# Substitutions in an antibody Fv designed against a DUF2508 family protein

The target was a DUF2508 family protein from unclassified Lachnospiraceae.

Target sequence: MIFSSRGKKEQALPCFQNDVRAELTELKQRMNEAYARLDYTTDPMLIDSCIYEINATSLRYEYLLGQLKKL

Starting Fv, numbered sequentially along each chain: VH: EVQLVESGGALVQPGRSLRLSCAASGFLLEFYSMHWVRQAPGKGLEWVSGISAGSTYTGYADSVKGRFTISRDNAKNSLYLQVNSLRAEDTALYYCVKATPMVASPGSYFDLIDYWGQGTLVTVSS VL: DIVMTQFPLSLPVTPGEPASISCRSSQSLLYSDKGSLLDWYLQKPGQSPQLLIYLVSNRYSGVPDRFSGSGSGTDFTLKISRVEAEDVGVYYCMQGLSDPTFGQGTRLEIK

Predicted complex (target, then binder):
């Protein structure tokens, strides 16, 4: 007689998808910030750091985007 | 997965105009340098135009300067090439290509052309 | 413009044998005292070009280790240690020091 579908599982599914979308938004912001730093930076080590950050962030963005396609 | 899909190629008369489009997926187009490279039938590859990440620089081959305009629409994740005053020698398969910034040596980086679309065919014939 | 010249333009090869393709630039491609901005592309029949080698000698992801690149400055070489049927296509070198320019292409064919 009593139907209860309450639980963290229902909340966790929407939160999990929102966590991935929130991370994609954060990664886009990190890309913007890395390019902005690249415009001002003249130190060779900091230039390399920006380029590596752009590439690392891009790979994670592509990975997460692929994970969303599988859902 | 990175994908680039070109469209807008057609058979047109000399002097006409076309707008070529490239829809990108699997990455945010706004963060990469993008280019158009063309290949005339049975011939080699010729760079046509490029646009930097953030659209702060555009470049054109001498053969197309003043006639072609590269642009991007980041909201649609798309690259465009407006091709005006078309000539017979503009007949080619037009590729959209993505370039990724890579460290070459300490303090120096370059753009690596790492992904190509399938191309859209422009034929200019009377 | 930096002119890129490839040779040979046509390269018939017996399967299992090595192949060598040369590329020469009209001016130095050095961006530093040790590095040159020279990339190699393969266009298989009916396909778009694909990146093969970048910065002279680095294999792109998924490229078999039978492909290798060497050279510096103005003279560069792509080698295939054992040619396979899937290697058929047109090979292009490209300079990235300025607005890109491509070699005229080397057609590799199985004879």
């Amino acid at each position: 007689m009593i139907f209860s579908s309450r639980g963290k599982k229902e909340q966790a599914l929407p939160c999990f998808q929102n966590d991935v979308r929130a991370e994609l938004t954060e990664l886009k912001q990190r890309m913007n910030e890395a390019y902005a730093r690249l415009d001002y930076t003249t130190d060779p080590m900091l230039i390399d750091s920006c380029i590596y950050e752009i590439n690392a962030t891009s790979l994670r963005y592509e990975y997460l985007l692929g994970q969303l396609k599988k859902l | 997965e990175v994908q680039l899909v070109e469209s807008g190629g057609a058979l047109v008369q000399p002097g006409r105009s076309l707008r070529l489009s490239c829809a990108a997926s699997g990455f945010l187009l706004e963060f990469y340098s993008m280019h158009w490279v063309r290949q005339a039938p049975g011939k080699g590859l010729e760079w046509v135009s490029g646009i930097s990440a953030g659209s702060t620089y555009t470049g054109y081959a001498d053969s197309v300067k003043g006639r072609f305009t590269i642009s991007r629409d980041n909201a649609k994740n798309s690259l465009y090439l407006q091709v005006n005053s078309l000539r017979a020698e503009d007949t080619a398969l037009y590729y959209c290509v993505k370039a990724t910034p890579m460290v070459a040596s300490p303090g120096s980086y370059f753009d690596l052309i790492d992904y190509w679309g399938q191309g859209t065919l422009v034929t200019v014939s009377s | 413009d930096i002119v890129m010249t490839q040779f040979p333009l046509s390269l018939p090869v017996t399967p299992g044998e090595p192949a060598s393709i040369s590329c020469r630039s009209s001016q130095s491609l050095l961006y530093s005292d040790k590095g040159s901005l020279l990339d190699w592309y393969l266009q298989k029949p009916g396909q778009s070009p694909q990146l093969l080698i970048y910065l002279v000698s680095n294999r792109y992801s998924g490229v078999p280790d039978r492909f290798s690149g060497s050279g510096s400055g103005t003279d560069f070489t792509l080698k295939i240690s054992r040619v396979e049927a899937e290697d058929v296509g047109v090979y292009y070198c490209m300079q990235g020091l300025s607005d890109p320019t491509f070699g005229q292409g080397t057609r590799l064919e199985i004879k």

Every structure and binding outcome here was computed, and none was measured.

## Heavy-chain G26N + T100D

Heavy-chain Gly26, in CDR-H1, grazed target Glu62 and Leu65, while Thr100, in CDR-H3, grazed target Asn55. The G26N + T100D change was predicted to hurt binding, so the starting design remained the incumbent, the best so far. The mutant could not be placed reliably on the target, leaving no contacts to explain the loss.

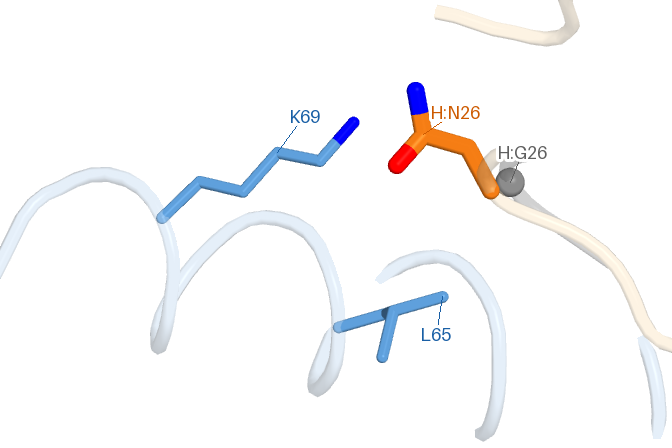
Heavy-chain G26N is overlaid on the earlier pose near target Leu65 and Lys69, with the old residue gray, the new one orange and target residues blue. These views use one predicted model apiece and draw its polar contacts as dashes; only those that persist from model to model count as bonds in the text.

## Heavy-chain F31N + G107L

Heavy-chain Phe31, in CDR-H1, packed against target Lys28, Met31, Asn32 and Tyr35, with a backbone hydrogen bond to the last. Gly107, in CDR-H3, made a backbone hydrogen bond to target Asp48. According to the structural model, F31N + G107L decreased binding. No dependable pose emerged; losing the aromatic ring, crowding the glycine site, or both could have been responsible.

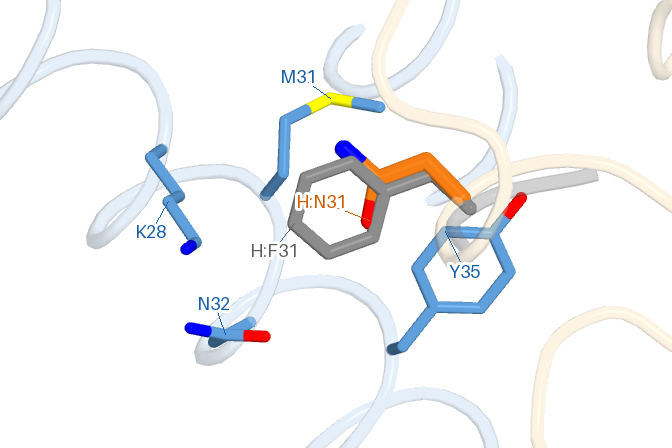
Heavy-chain F31N is superimposed on the earlier pose beside target Lys28, Met31, Asn32 and Tyr35.

## Heavy-chain L28M + F31L

Heavy-chain Leu28 rested against target Lys28 and Tyr61, adjoining the patch covered by heavy-chain Phe31. Per the model, L28M + F31L probably impaired recognition of the target. The mutant's placement was uncertain. Both replacements were hydrophobic, which suggested that side-chain shape mattered at one or both sites.

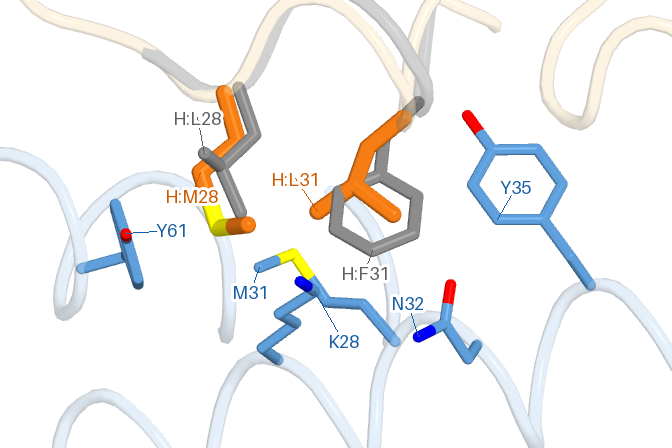
Heavy-chain L28M + F31L is shown with target Lys28, Met31, Asn32, Tyr35 and Tyr61.

## Heavy-chain M102W + S105N

In CDR-H3, heavy-chain Met102 brushed target Ile51 and Asn55, and heavy-chain Ser105 brushed target Asp48. Versus the incumbent, M102W + S105N was predicted to bind worse. Tryptophan may have been too bulky, but without a trustworthy pose the cause stayed open.

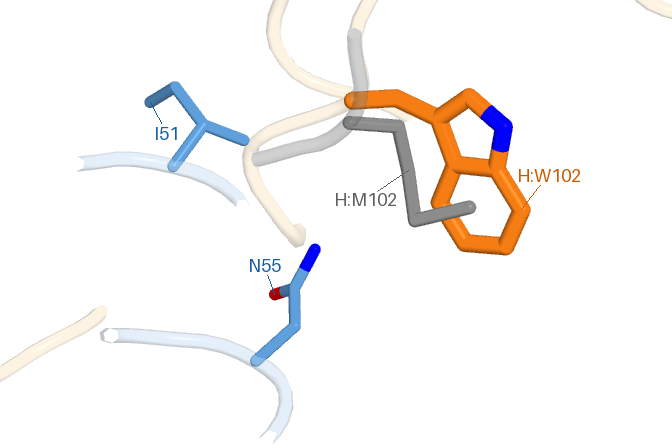
Heavy-chain M102W appears beside target Ile51 and Asn55.

## Heavy-chain G107K

This mutant altered only heavy-chain Gly107, the backbone partner of target Asp48. The G107K change hurt predicted binding and left the pose unresolved. Although lysine could in principle pair with aspartate, the loop probably needed glycine's small size or backbone freedom more than a complementary charge.

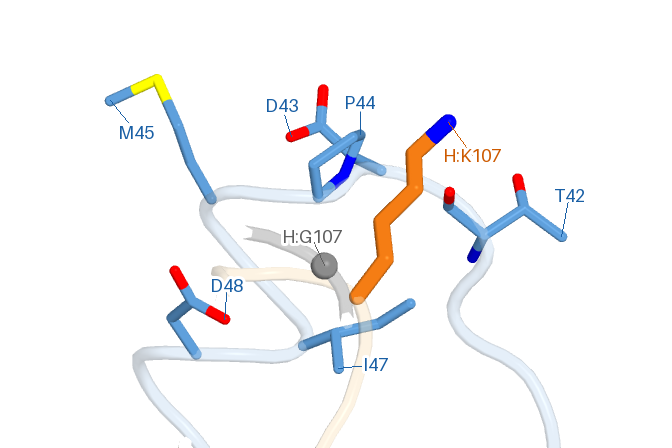
Heavy-chain G107K is laid onto the earlier pose near target Pro44, Met45, Ile47 and Asp48.

## Heavy-chain F31Y + V103Y + S108P

Heavy-chain Phe31 covered the patch around target Met31. In CDR-H3, Val103 packed against target Asp48, Ile51 and Tyr52, while heavy-chain Ser108 skimmed that aspartate. According to the structural model, F31Y + V103Y + S108P decreased binding. No reliable arrangement was found. Added bulk or proline's constrained backbone might have disturbed the fit, but their effects could not be separated.

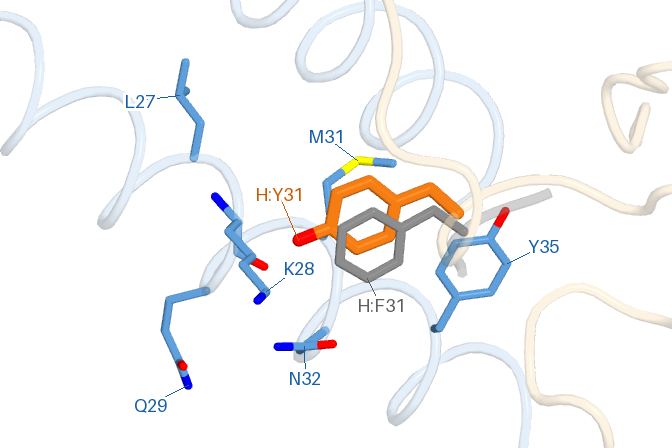
Heavy-chain F31Y is overlaid on the earlier pose near target Lys28, Met31, Asn32 and Tyr35.

## Heavy-chain Y32V + V103M + P106N

Heavy-chain Tyr32 hydrogen-bonded to target Ser58, heavy-chain Val103 sat against the patch around target Ile51, and heavy-chain Pro106 lightly touched target Pro44 and Asp48. Per the model, Y32V + V103M + P106N probably impaired recognition. The complex was too uncertain to interpret, though the longer methionine may have fitted valine's site poorly.

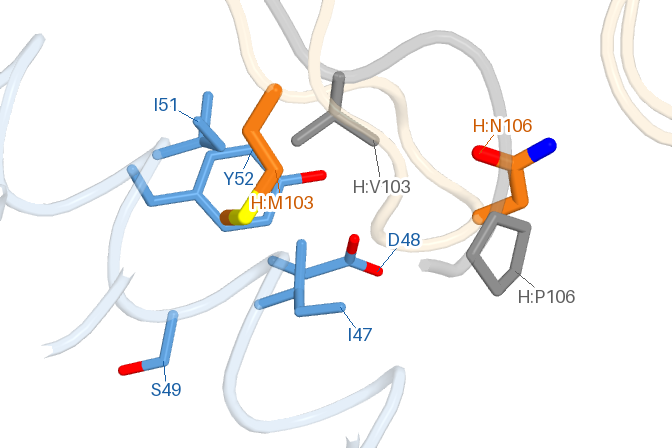
Heavy-chain V103M + P106N is superimposed on the earlier pose near target Ile47, Asp48, Ile51 and Tyr52.

## Heavy-chain L28I

Heavy-chain Leu28, lying against target Lys28 and Tyr61, was exchanged for its isomer. Versus the incumbent, L28I was predicted to bind about equally well and was not kept. Isoleucine preserved both contacts, so either branching pattern apparently fitted. A new backbone hydrogen bond between heavy-chain Glu1 and target Glu62 brought no evident advantage.

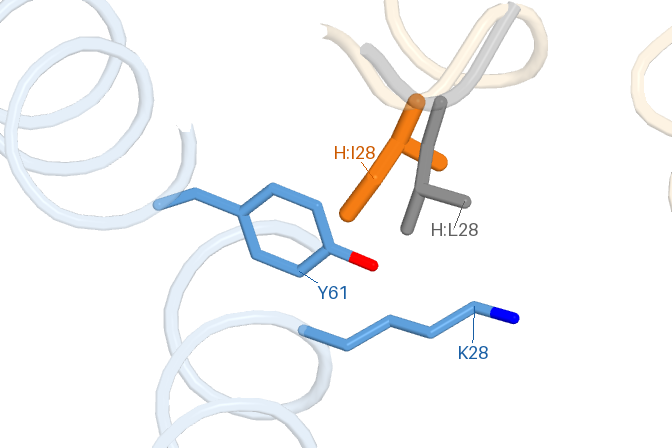
Heavy-chain L28I is shown with target Lys28 and Tyr61.

## Heavy-chain Y32T

Heavy-chain Tyr32, the hydrogen-bond partner of target Ser58, became threonine. The Y32T change was roughly neutral for predicted binding, and the incumbent stayed. The shorter side chain made no persistent target contact, suggesting that the bond was dispensable.

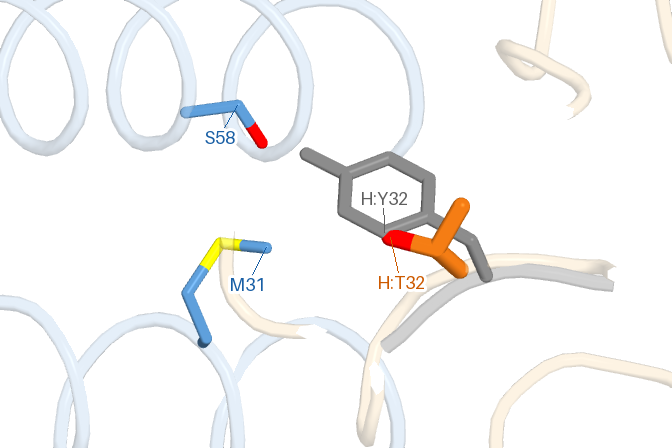
Heavy-chain Y32T appears with target Met31 and Ser58.

## Heavy-chain G54K

Heavy-chain Gly54, in CDR-H2, had no lasting contact with the target. According to the structural model, G54K increased binding, and this mutant became the incumbent. The lysine hydrogen-bonded to target Asn32 and packed against target Tyr35. Its long hydrocarbon stem and polar tip probably suited this pairing of a ring and an amide. Elsewhere, heavy-chain Phe31 gained packing against target Tyr61, and heavy-chain Tyr32 gained a hydrogen bond to target Glu62.

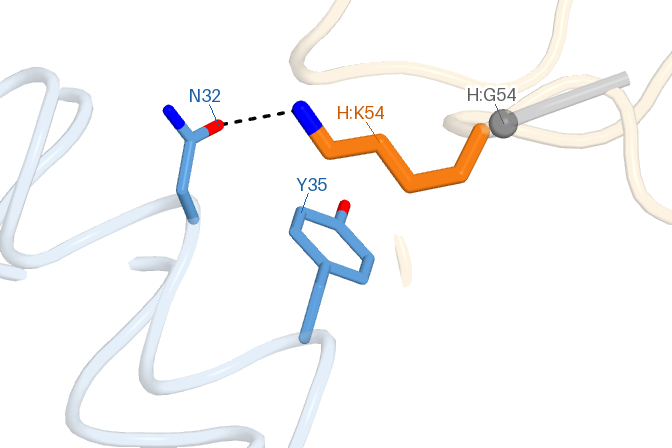
Heavy-chain G54K is shown beside target Asn32 and Tyr35.

## Heavy-chain G26V + P106R

Heavy-chain Gly26 now grazed target Glu62, Leu65 and Lys69, while heavy-chain Pro106 grazed target Pro44 and Asp48. Per the model, G26V + P106R probably enhanced recognition, and both substitutions were carried forward. Valine's contacts remained faint, but neighboring heavy-chain Ser25 gained a backbone hydrogen bond to target Lys69. Arginine packed against target Pro44 and Met45. Either added contact might have explained the gain.

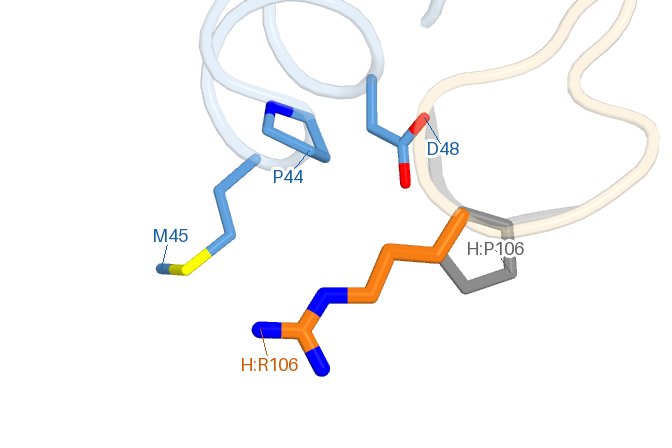
Heavy-chain P106R appears with target Pro44, Met45 and Asp48.

## Heavy-chain V103I

Heavy-chain Val103, nestled against target Asp48, Ile51 and Tyr52, was lengthened by one carbon. Versus the incumbent, V103I was expected to bind about equally well and was not adopted. Isoleucine met the same residues, so the site apparently tolerated the extra carbon without rewarding it.

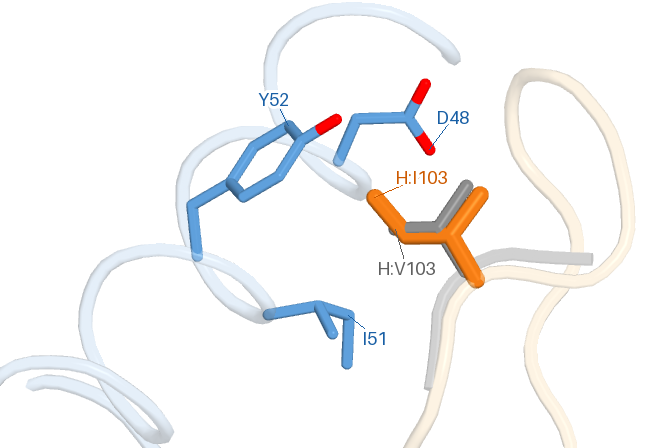
Heavy-chain V103I is shown against target Asp48, Ile51 and Tyr52.

## Heavy-chain F31R + K54S + G107V

Heavy-chain Phe31 at this stage packed against target Lys28, Met31 and Tyr61 and kept its backbone bond to target Tyr35. Heavy-chain Lys54 engaged target Asn32 and Tyr35, and heavy-chain Gly107 bonded to target Asp48. The F31R + K54S + G107V change was predicted to hurt binding severely. No credible pose remained, plausibly because contacts in all three heavy-chain loops were disturbed together.

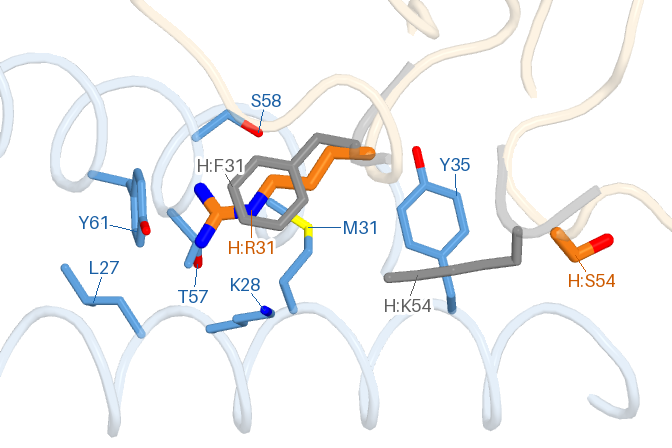
Heavy-chain F31R + K54S is laid onto the earlier pose near target Lys28, Met31, Tyr35 and Tyr61.

## Heavy-chain Y32F + M102K + S108Y

In the incumbent, heavy-chain Tyr32 only skimmed target Tyr35 and Ser58. Heavy-chain Met102 similarly brushed target Ile51 and Asn55, and heavy-chain Ser108 brushed target Asp48. According to the structural model, Y32F + M102K + S108Y increased binding, and all three were retained. Contacts stayed light: phenylalanine with target Ser58, lysine with target Ile51 and Asn55, and tyrosine with target Asp48. They did not explain the gain, and no single substitution could be credited.

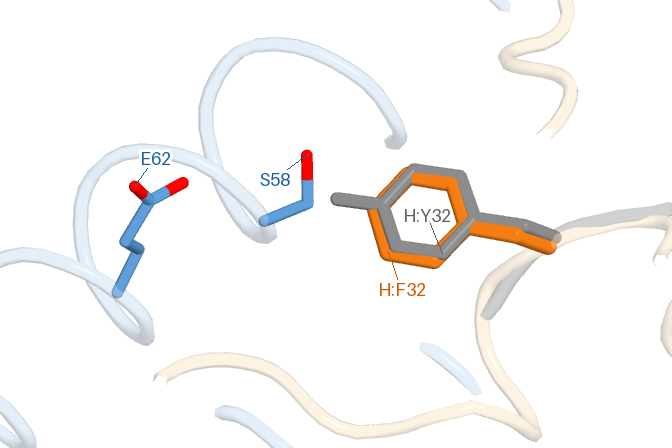
Heavy-chain Y32F appears near target Ser58 and Glu62.

## Heavy-chain S52K

Heavy-chain Ser52, in CDR-H2, made no consistent target contact. Per the model, S52K probably enhanced recognition, giving a new incumbent. Lysine made no stable contact either. However, heavy-chain Val26 now packed against target Glu62, and heavy-chain Phe31 regained packing against target Asn32 and Tyr35 while losing target Tyr61. The benefit may therefore have been indirect, through a shift in how the loops sat.

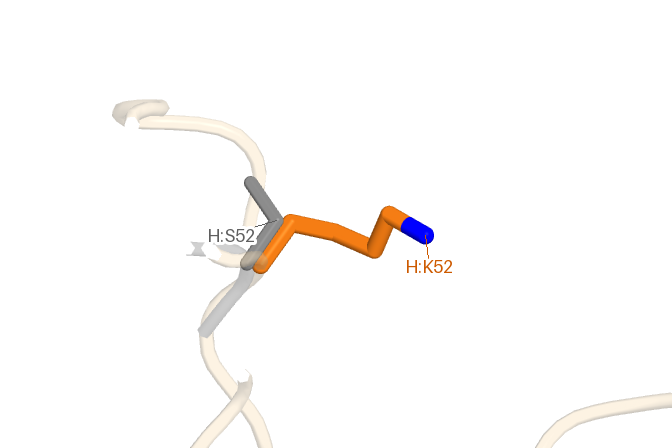
Heavy-chain S52K is shown with no target residue close enough to draw.

## Heavy-chain R106E

Heavy-chain Arg106, resting on target Pro44 and Met45, had its charge reversed. Versus the incumbent, R106E was predicted to bind about equally well, so arginine stayed. Glutamate only grazed target Pro44 and Asp48, suggesting that neither arginine's charge nor its packing was essential.

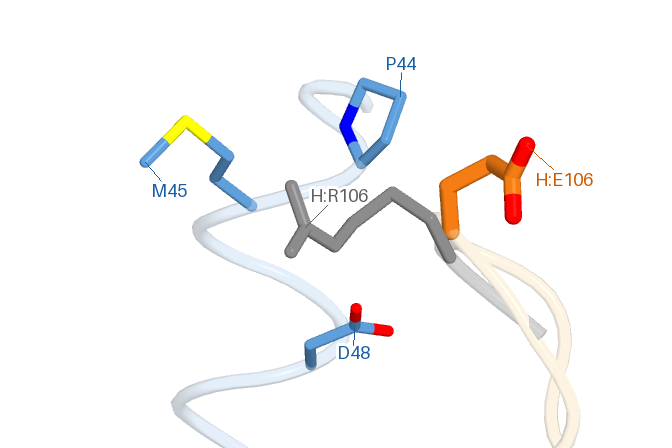
Heavy-chain R106E appears beside target Pro44, Met45 and Asp48.

## Heavy-chain F31Y + P101I + G107A

Heavy-chain Phe31 again covered target Lys28, Met31, Asn32 and Tyr35. Heavy-chain Pro101 and Gly107 made backbone hydrogen bonds to target Asn55 and Asp48, respectively. The F31Y + P101I + G107A change hurt predicted binding and was dropped.

All three positions kept their backbone bonds. Tyrosine added a hydrogen bond to target Asn32, isoleucine packed against target Ile51, alanine against target Pro44, and heavy-chain Val26 against target Lys69. However, target Lys28 lost both its packing with the aromatic ring and its salt bridge to heavy-chain Glu30. Those losses, or strain in CDR-H3, may have outweighed the added contacts.

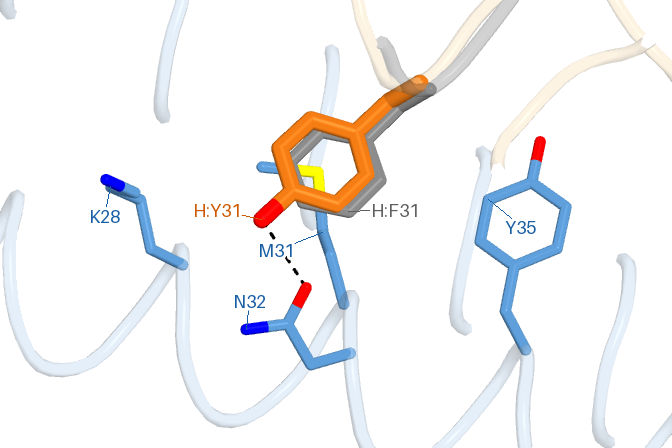
Heavy-chain F31Y is shown with target Lys28, Met31, Asn32 and Tyr35.

## Heavy-chain R106Y

Heavy-chain Arg106, still against target Pro44 and Met45, became tyrosine. According to the structural model, R106Y left binding essentially unaffected, and the incumbent stood. The ring packed against the same pair, consistent with a position tolerant of varied chemistry.

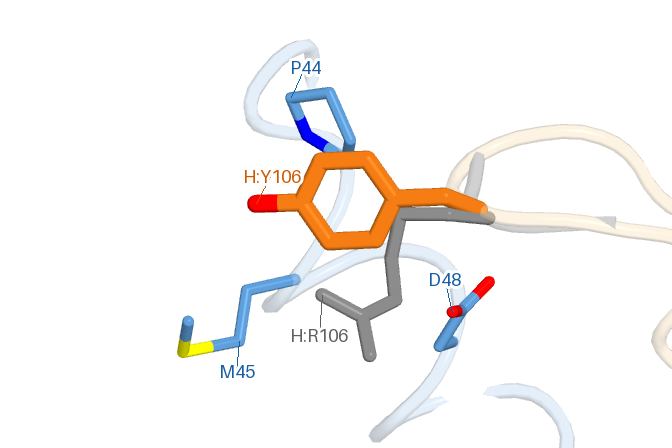
Heavy-chain R106Y appears with target Pro44, Met45 and Asp48.

## The final design and what the target favored

The best design carried heavy-chain G26V + Y32F + S52K + G54K + M102K + P106R + S108Y, with the light-chain sequence unchanged. It was predicted to bind far better than the start, through a confidently modelled interface.

Final sequence: VH: EVQLVESGGALVQPGRSLRLSCAASVFLLEFFSMHWVRQAPGKGLEWVSGIKAKSTYTGYADSVKGRFTISRDNAKNSLYLQVNSLRAEDTALYYCVKATPKVASRGYYFDLIDYWGQGTLVTVSS VL: DIVMTQFPLSLPVTPGEPASISCRSSQSLLYSDKGSLLDWYLQKPGQSPQLLIYLVSNRYSGVPDRFSGSGSGTDFTLKISRVEAEDVGVYYCMQGLSDPTFGQGTRLEIK

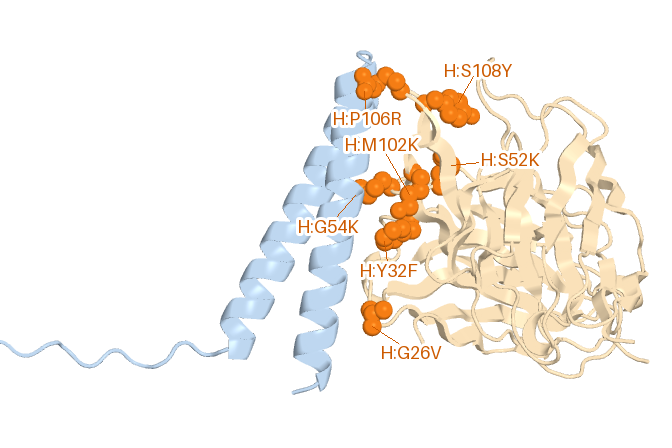
The final complex is shown with the target pale blue, the binder pale orange and side chains that differ from the start as orange spheres.

The predictions favored heavy-chain loops spread across the target's helices. In CDR-H1, that meant leucine or isoleucine at position 28 against target Lys28 and Tyr61, an acidic residue at 30 paired with that lysine, and phenylalanine at 31 over target Lys28, Met31, Asn32 and Tyr35. In CDR-H2, lysines at 54 and 52 were the only individually isolated gains, the first reaching target Asn32 and Tyr35 and the second apparently acting indirectly.

In CDR-H3, the predictions favored valine or isoleucine at 103 against target Asp48, Ile51 and Tyr52, and retained Pro101 and Gly107 for the loop's backbone bonds. Heavy-chain Tyr109, never varied, covered hydrophobic target Leu38, Ile47 and Ile51. Heavy-chain positions 32 and 106 were permissive, while heavy-chain Val26, Lys102 and Tyr108 were supported only in combinations.

The main things to avoid were replacing heavy-chain Gly107 or Phe31 and, less certainly, exceeding isoleucine's size at heavy-chain position 103. Every such mutant had poorer predicted binding, although only G107K was tested alone.